Designing a minibinder against primosomal replication protein N

The target is primosomal replication protein N from a Burkholderiaceae bacterium.

Target sequence: MNQLRIRGKPVAKSALRYTPAGIAVLEASFAHEATVTEAAAERTLTFEFAAIALGAVAQALDREPLGKPMTLEGFIAPRTRRSTRLVMHITEFKITD

Starting minibinder: GRERVLYEEDGSRIYYDFERVEEDGDLRVPIRVKGRNSDGEDVTVLYEITADQFESDDPTDEEIEAEIDRFFRRNIRRARERVREANQ

Modelled complex:
Amino acid sequence: MNQLRIRGKPVAKSALRYTPAGIAVLEASFAHEATVTEAAAERTLTFEFAAIALGAVAQALDREPLGKPMTLEGFIAPRTRRSTRLVMHITEFKITD
Amino acid sequence: GRERVLYEEDGSRIYYDFERVEEDGDLRVPIRVKGRNSDGEDVTVLYEITADQFESDDPTDEEIEAEIDRFFRRNIRRARERVREANQ
Repeated sequence: MNQLRIRGKPVAKSALRYTPAGIAVLEASFAHEATVTEAAAERTLTFEFAAIALGAVAQALDREPLGKPMTLEGFIAPRTRRSTRLVMHITEFKITD
Repeated sequence: GRERVLYEEDGSRIYYDFERVEEDGDLRVPIRVKGRNSDGEDVTVLYEITADQFESDDPTDEEIEAEIDRFFRRNIRRARERVREANQ
């Protein structure tokens, strides 16, 4: 199981590009803020994270302006085979009011 | 990098250039595919090849060009369509 669900707003987006197979790719950075409970204590989290979208999701995200809050679903993976940096792969998103 | 022609017919030309970019120890090769859209505007469509497309960890420019040419030989219709539909 590798499933991630997180709220964020896009603060930067790449232009669309394409893989050799012709699949659309979009990279983005999201700002996240939340209060979470961990070990019976509340923590406020504020951070940015890197994300990538492929195919129809990439095209849909490309059309959205920066700054709109979103709920993102997907999974995490290394940025490259050798990287210790993780990136969220967005498989679905919804605009959050 | 220098521009190379991908497609030329009836006065319509599509070209590309590429860059070498290293990220986290891995090669990325962004490719800029250039032409005119259906409105007559100069446009660029972005592609990218990653290190896993090459047998060598350090391909030459000629090896990169050969891979790009091989890829677009099989995909030129889609590339032309994307150029025609692209915005400036």

Every structure and every change in binding described here is a computed prediction, not a measurement.

Round 1 tries E48->V + D57->P, and this variant of the starting design is predicted to be a weaker binder. The binder's E48, on strand 4, forms a salt bridge with target R17 and a backbone hydrogen bond with target Y18, while its loop residue D57 only grazes target R82. The variant has no reliable bound model. Valine cannot make the salt bridge, which is a likely cost, though this round does not separate the two replacements.

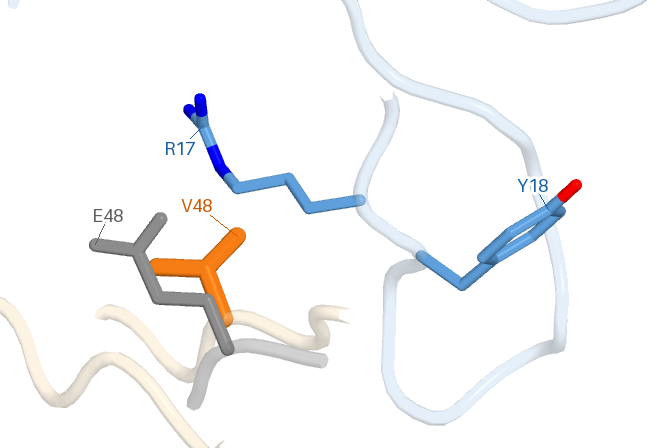
E48->V beside target R17 and Y18, with the old side chain in gray, the new one in orange and target residues in blue. Each close-up shows one of several predicted models, with close polar atoms joined by dashes; a bond that most other predictions lack is treated as absent in the text.

In round 2, the interface after D57->P + R82->M is plausibly as stable as before. The binder's own R82, on the helix, lies against target Y18 and G22 and hydrogen bonds to the G22 backbone. A methionine side chain cannot donate that bond, so the bond may be dispensable, but the variant's placement is too uncertain to show what happens instead.

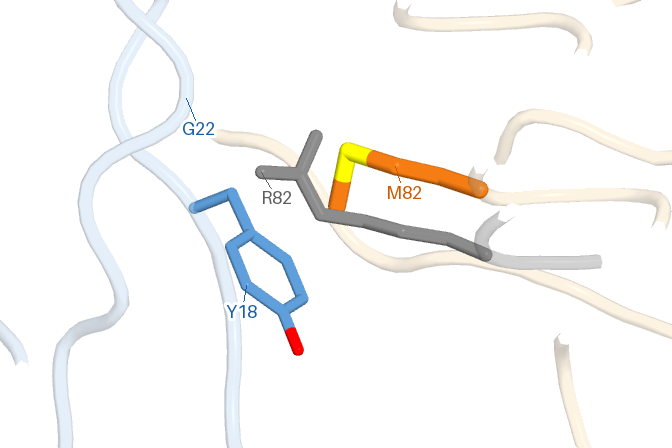
The binder's R82->M, with target Y18 and G22.

Round 3, D24->L, is a predicted loss for binding. The binder's D24 sits in a loop, touching target S83 and hydrogen bonding to it. Leucine offers neither the charge nor the hydrogen bonding of aspartate, and probably suits this polar spot poorly, although no dependable model shows where it ends up.

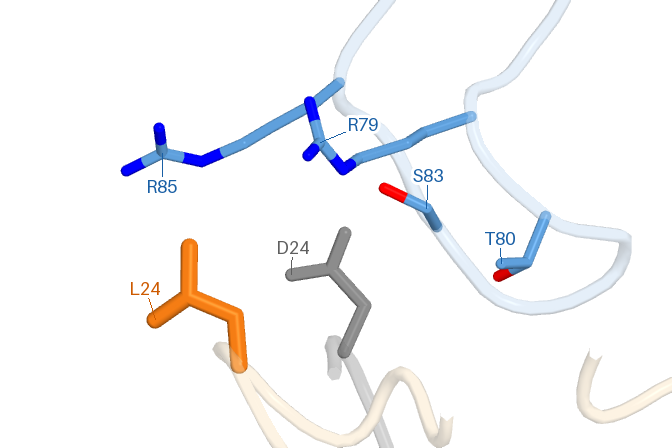
D24->L, with target R79, T80, S83 and R85.

Round 4 makes D57->P alone, and the variant is expected to be an equally effective binder. Proline gives up the faint contact with target R82. Elsewhere, binder E23 and D26 stop resting against target R79 and R82, respectively. These contacts seem to matter little, and the starting sequence remains the working design.

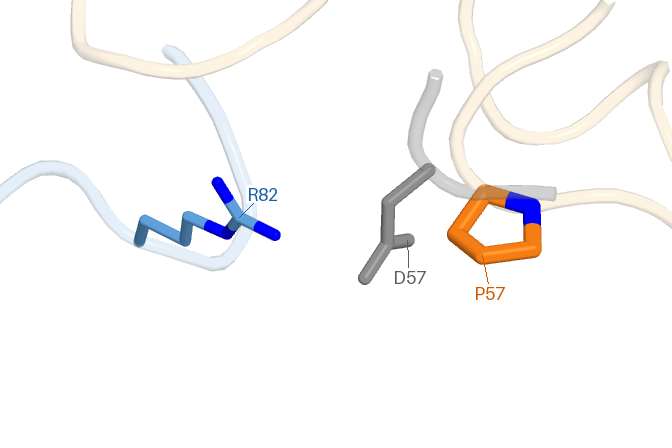
D57->P, with target R82.

In round 5, the interface after L46->A + R82->F is plausibly less stable. The binder's L46, on strand 4, leans on target R17 and pairs its backbone with target Y18. Alanine offers less surface for packing, while phenylalanine on the helix cannot keep the hydrogen bond to target G22. With no trustworthy model of this complex, either replacement could be responsible.

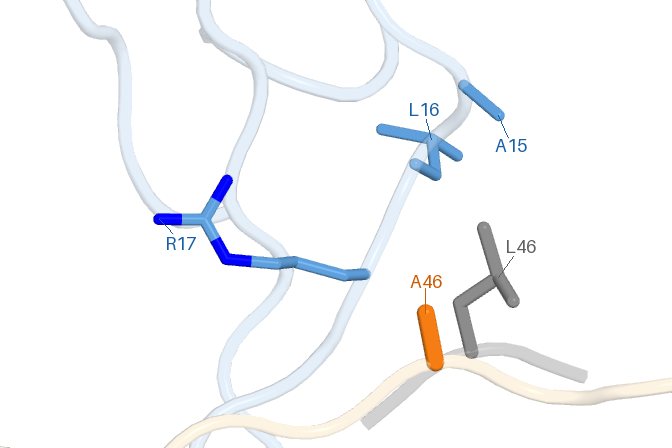
L46->A, with target A15, L16 and R17.

Round 6, S56->V, is computed to be binding-neutral. Neither serine nor valine at this binder loop position keeps a steady hold on the target. Binder I49 picks up a contact with target P20, but it brings no evident benefit, and the replacement is not kept.

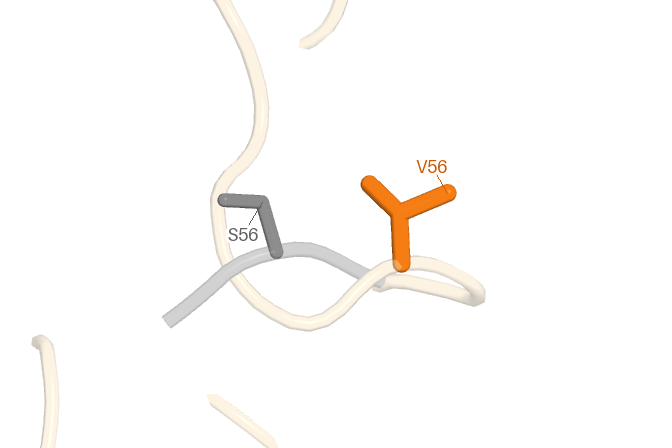
S56->V, with no target residue near enough to draw.

Round 7 tries D57->R, which is predicted to bind as well as the working design. Reversing a charge near target R82 might seem costly, but the binder's aspartate hardly reaches that residue. Where the new arginine sits is unresolved. Taken with the proline result, this suggests that position 57 contributes little at this stage.

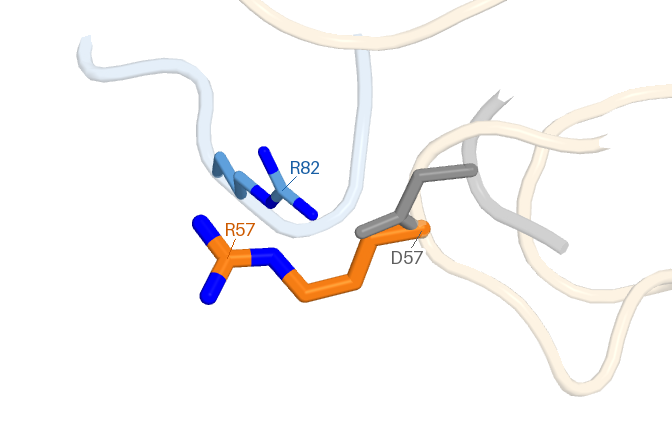
D57->R, with target R82.

In round 8, the interface after E23->D + P30->F + R78->T is plausibly more stable, and this becomes the working design. On binder strand 2, the shorter D23 keeps the salt bridge to target R79 and now rests against target T80. On strand 3, F30 reaches target R17, where proline had no lasting contact. Helix position 78 has no steady target contact before or after, and binder Q53 loses its contact with target P20. An aromatic ring against arginine is often favorable, but the gain belongs to the three replacements together.

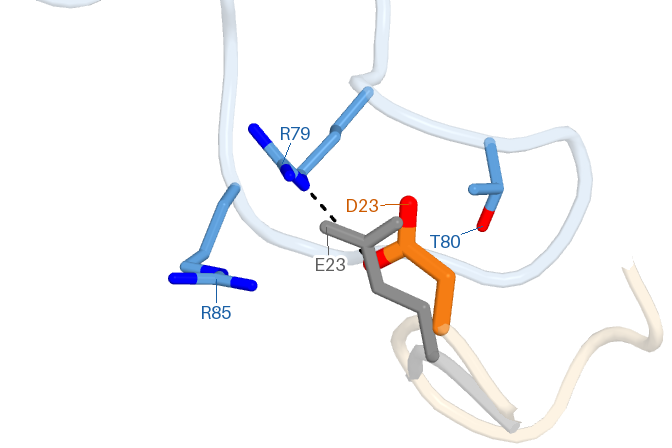
E23->D, with target R79, T80 and R85.

Round 9, F30->L, is binding-neutral in the prediction. Leucine only brushes target R17, and the hydrogen bonds from binder G25 to target R82 and from binder D26 to the backbone of target R81 disappear. Since this has no clear cost, the ring's contact with R17 is probably not essential. The working design keeps F30.

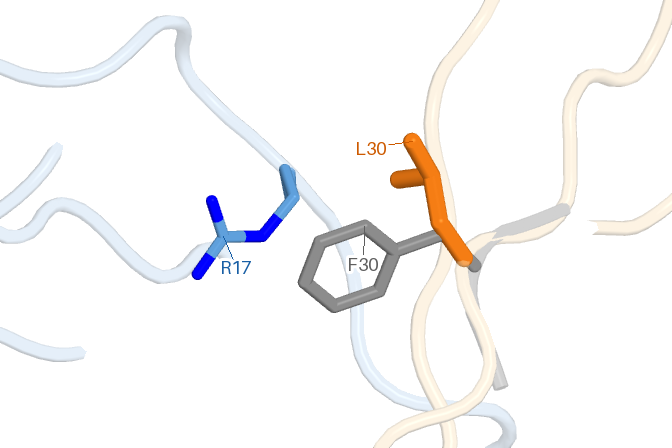
F30->L, with target R17.

Round 10 makes L46->E, giving a variant expected to bind just as effectively as the working design. Like leucine, glutamate lies against target R17 and keeps the backbone hydrogen bond with target Y18. No salt bridge appears, a reminder that placing an acid beside an arginine does not guarantee one. L46 stays.

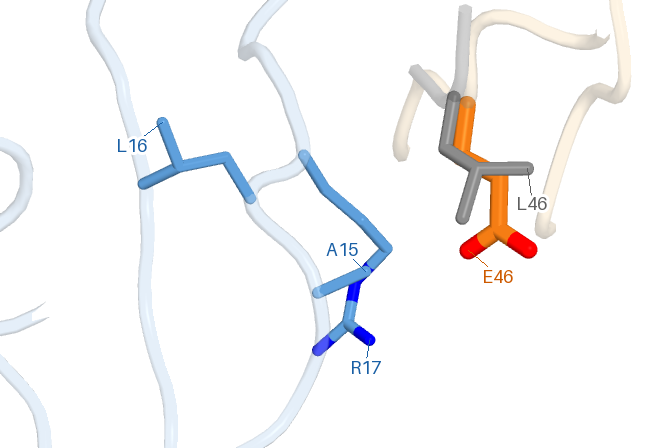
L46->E, with target A15, L16 and R17.

In round 11, the modelled interface after D23->P + R28->K + Y47->I is far less stable. All three binder residues touch the target beforehand: D23 forms a salt bridge with R79, R28 forms one with E27, and Y47 sits against Y18. Proline removes a charge and may distort strand 2, lysine has fewer ways to hydrogen bond than arginine, and isoleucine removes an aromatic ring. The variant cannot be placed with confidence, so the damage cannot be divided among them.

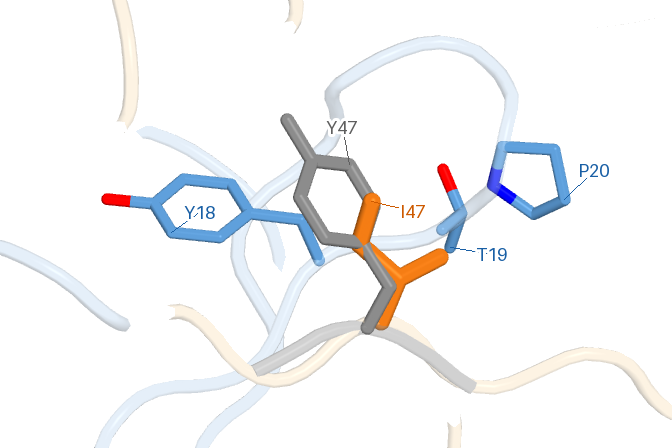
Y47->I, with target Y18, T19 and P20.

Round 12, L46->P + T50->D, is a large predicted gain for binding, and both replacements join the working design. Binder P46 retains the contact with target R17 and the backbone hydrogen bond with target Y18, which proline can accept through its carbonyl. In the following loop, D50 has no steady target contact, just like the threonine before it.

The contacts change elsewhere. Binder Y47 now also lies against target T19 and P20. Binder D26 gains a hydrogen bond to target S83 as D24 lets go of it, and binder G25 loses its bond to target R82. Proline may hold strand 4 in a shape that seats Y47 better, but neither replacement is tested alone.

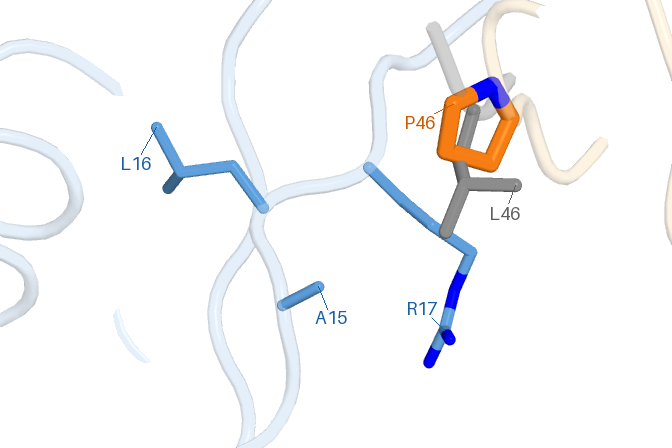
L46->P, with target A15, L16 and R17.

Round 13 tries P46->Y + F72->E + N75->Y, and the variant is predicted to be a much weaker binder. Binder Y46 keeps the contacts with target R17 and Y18, and Y75 on the helix touches target P20 and A21 as asparagine does. E72, however, loses the phenylalanine's contact with target P20. Binder Y47 and I49 also come away from P20, and binder D52 from target T80. Losing the nonpolar cover around P20 is a reasonable explanation, though any of the three replacements may contribute.

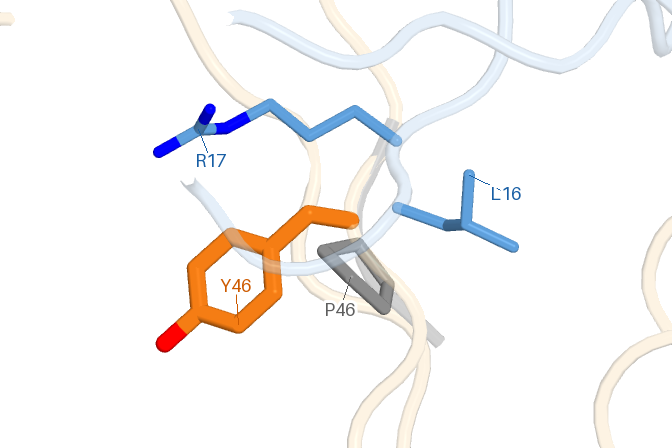
P46->Y, with target L16 and R17.

In round 14, the interface after E48->V alone is computed to be far less stable. Valine still touches target R17 and preserves the backbone bond with target Y18, but the salt bridge to R17 is gone. Other contacts shift, with binder D26 moving from target S83 to T80 and binder D52 leaving T80. Removing the glutamate also ends its close approach to the like-charged target E27, yet that relief does not compensate. The salt bridge appears to be worth much more than nonpolar contact here.

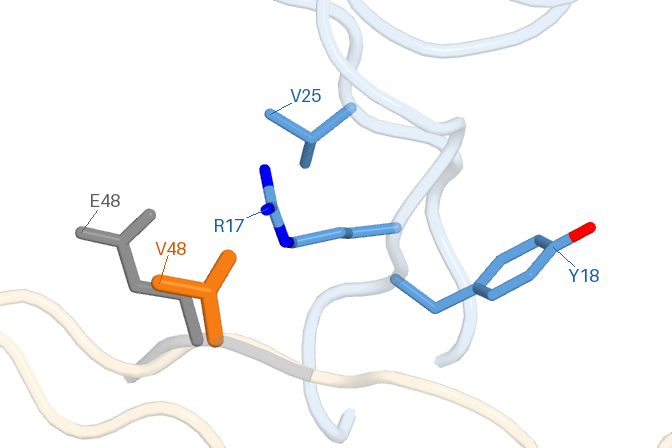
E48->V, with target R17, Y18 and V25.

Round 15, V21->E, is a large predicted loss for binding. Neither residue at this position on binder strand 2 makes steady contact with the target, and binder D26 even gains a hydrogen bond and packing with target T80. The contacts do not explain the result. Valine favors strands, so the binder's own fold may be what suffers.

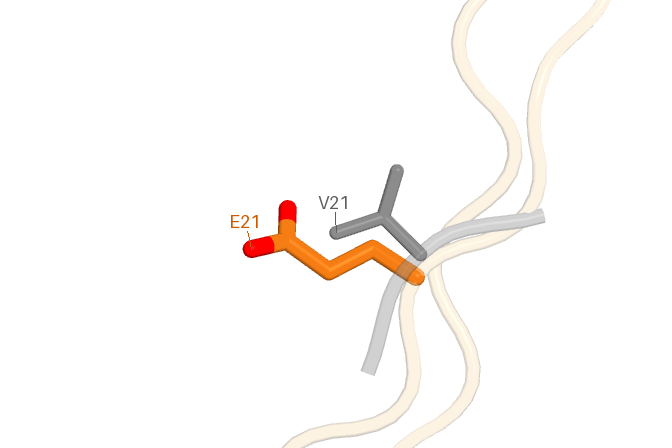
V21->E, with no target residue near enough to draw.

Round 16 combines V21->E + S56->V, and the variant is expected to bind much more weakly than the working design. Binder position 56 loses a glancing contact with target R82, and neighboring E55 loses its backbone hydrogen bond to that residue. New contacts from binder D26 to target T80 and binder R28 to target R79 bring no rescue. Since V21->E is so costly alone, it probably accounts for this loss too.

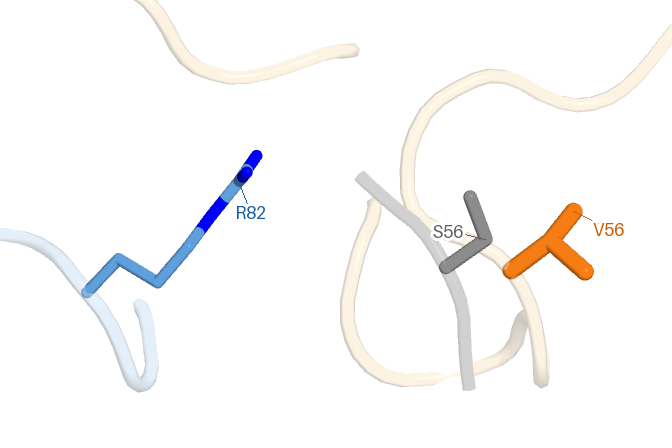
S56->V, with target R82.

In round 17, the interface after E55->D is plausibly less stable. This binder loop residue hydrogen bonds to target R82 through its backbone, and aspartate keeps both that bond and the negative charge. The side chain is one carbon shorter, but nothing in the contacts shows why that should hurt.

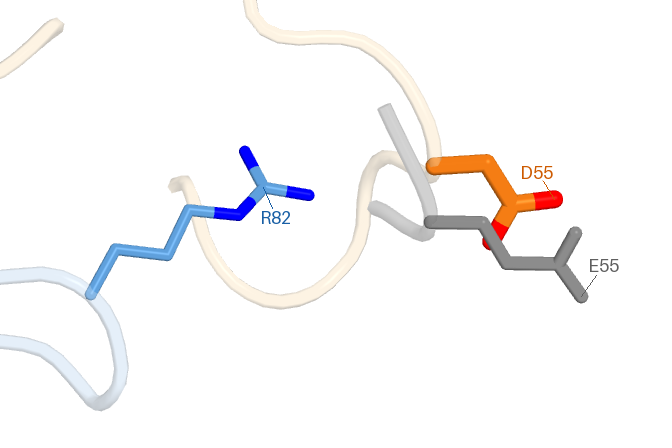
E55->D, with target R82.

Round 18, F71->P, is a predicted gain for binding and is carried into the working design. Both the old and the new side chain rest against target P20 from the binder's helix, so the contacts leave the gain unexplained. The smaller ring may fit more comfortably there. Proline usually disrupts helices, which makes this a poor basis for a general rule.

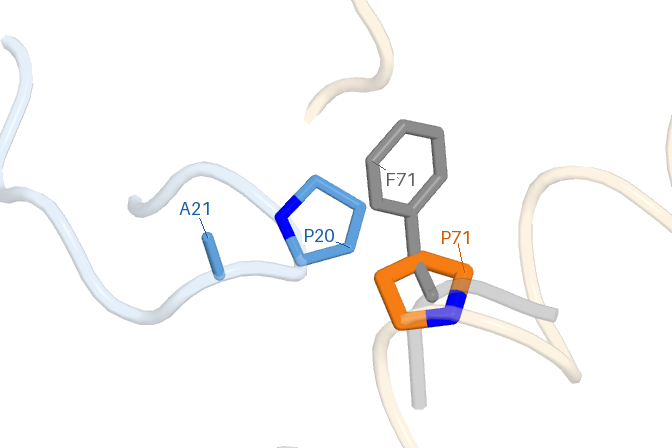
F71->P, with target P20 and A21.

Round 19 tries R28->Y + R82->F, and the variant is predicted to be a far weaker binder. Binder R28, on strand 3, sits near the like charges of target R17 and R79 but forms a salt bridge with target E27. Tyrosine would remove the attraction along with the repulsion, and phenylalanine would drop the helix's hydrogen bond to target G22. No reliable bound structure emerges. Both variants containing R82->F fare worse, but each carries another replacement, so the cause stays open.

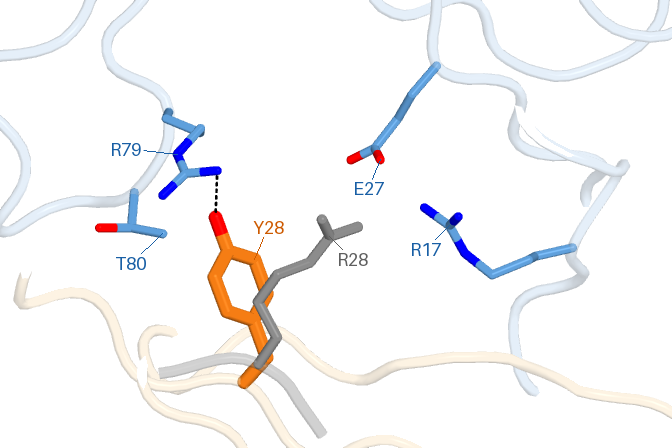
R28->Y, with target R17, E27, R79 and T80.

The best design overall is the one from round 18, carrying E23->D + P30->F + L46->P + T50->D + F71->P + R78->T. It is predicted to bind far better than the starting design, and its interface is modelled with confidence.

Final sequence: GRERVLYEEDGSRIYYDFERVEDDGDLRVFIRVKGRNSDGEDVTVPYEIDADQFESDDPTDEEIEAEIDRPFRRNIRTARERVREANQ

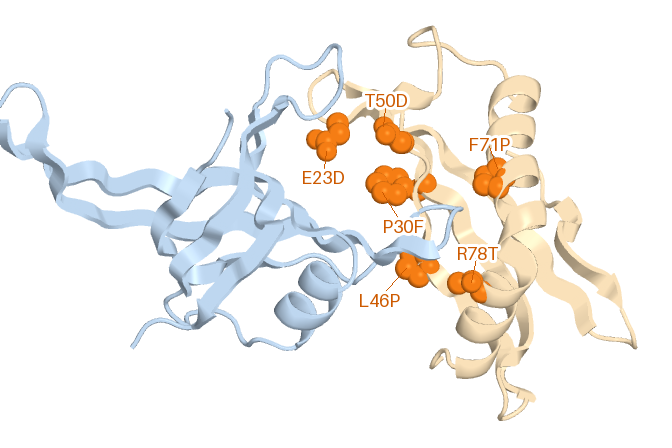
The whole final complex, with the target in pale blue, the binder in pale orange and side chains that differ from the start as orange spheres.

The predictions favor a binder that lays strand 4 along the target stretch from R17 to P20. Binder positions 46 and 48 make backbone hydrogen bonds with target Y18, while V45 and Y47 rest against it. The clearest side-chain preference at the interface is for glutamate at 48, paired with target R17. Position 46 accepts leucine or glutamate equally, and does best as proline in company with D50. Position 30 tolerates either phenylalanine or leucine.

Around target P20, the models favor nonpolar rings, supplied by binder Y47, P71 and F72, with N75 beside target A21. The binder's R82 reaches target Y18 and G22, although methionine there is tolerated in the one variant that carries it. The target's arginine-rich loop from R79 to R85 is met by acids: in the final model, binder D23, D24 and D26 pair with target R85, D52 with target R81, and D57 with target R82. Binder R28 supplies the positive partner for target E27.

The predictions argue against trading the binder's acids at 24 or 48 for nonpolar side chains, and against combinations that uncover target P20 or replace binder R28. They also favor keeping V21 and E55, where a replacement can weaken predicted binding even though that residue's own target contacts look unchanged.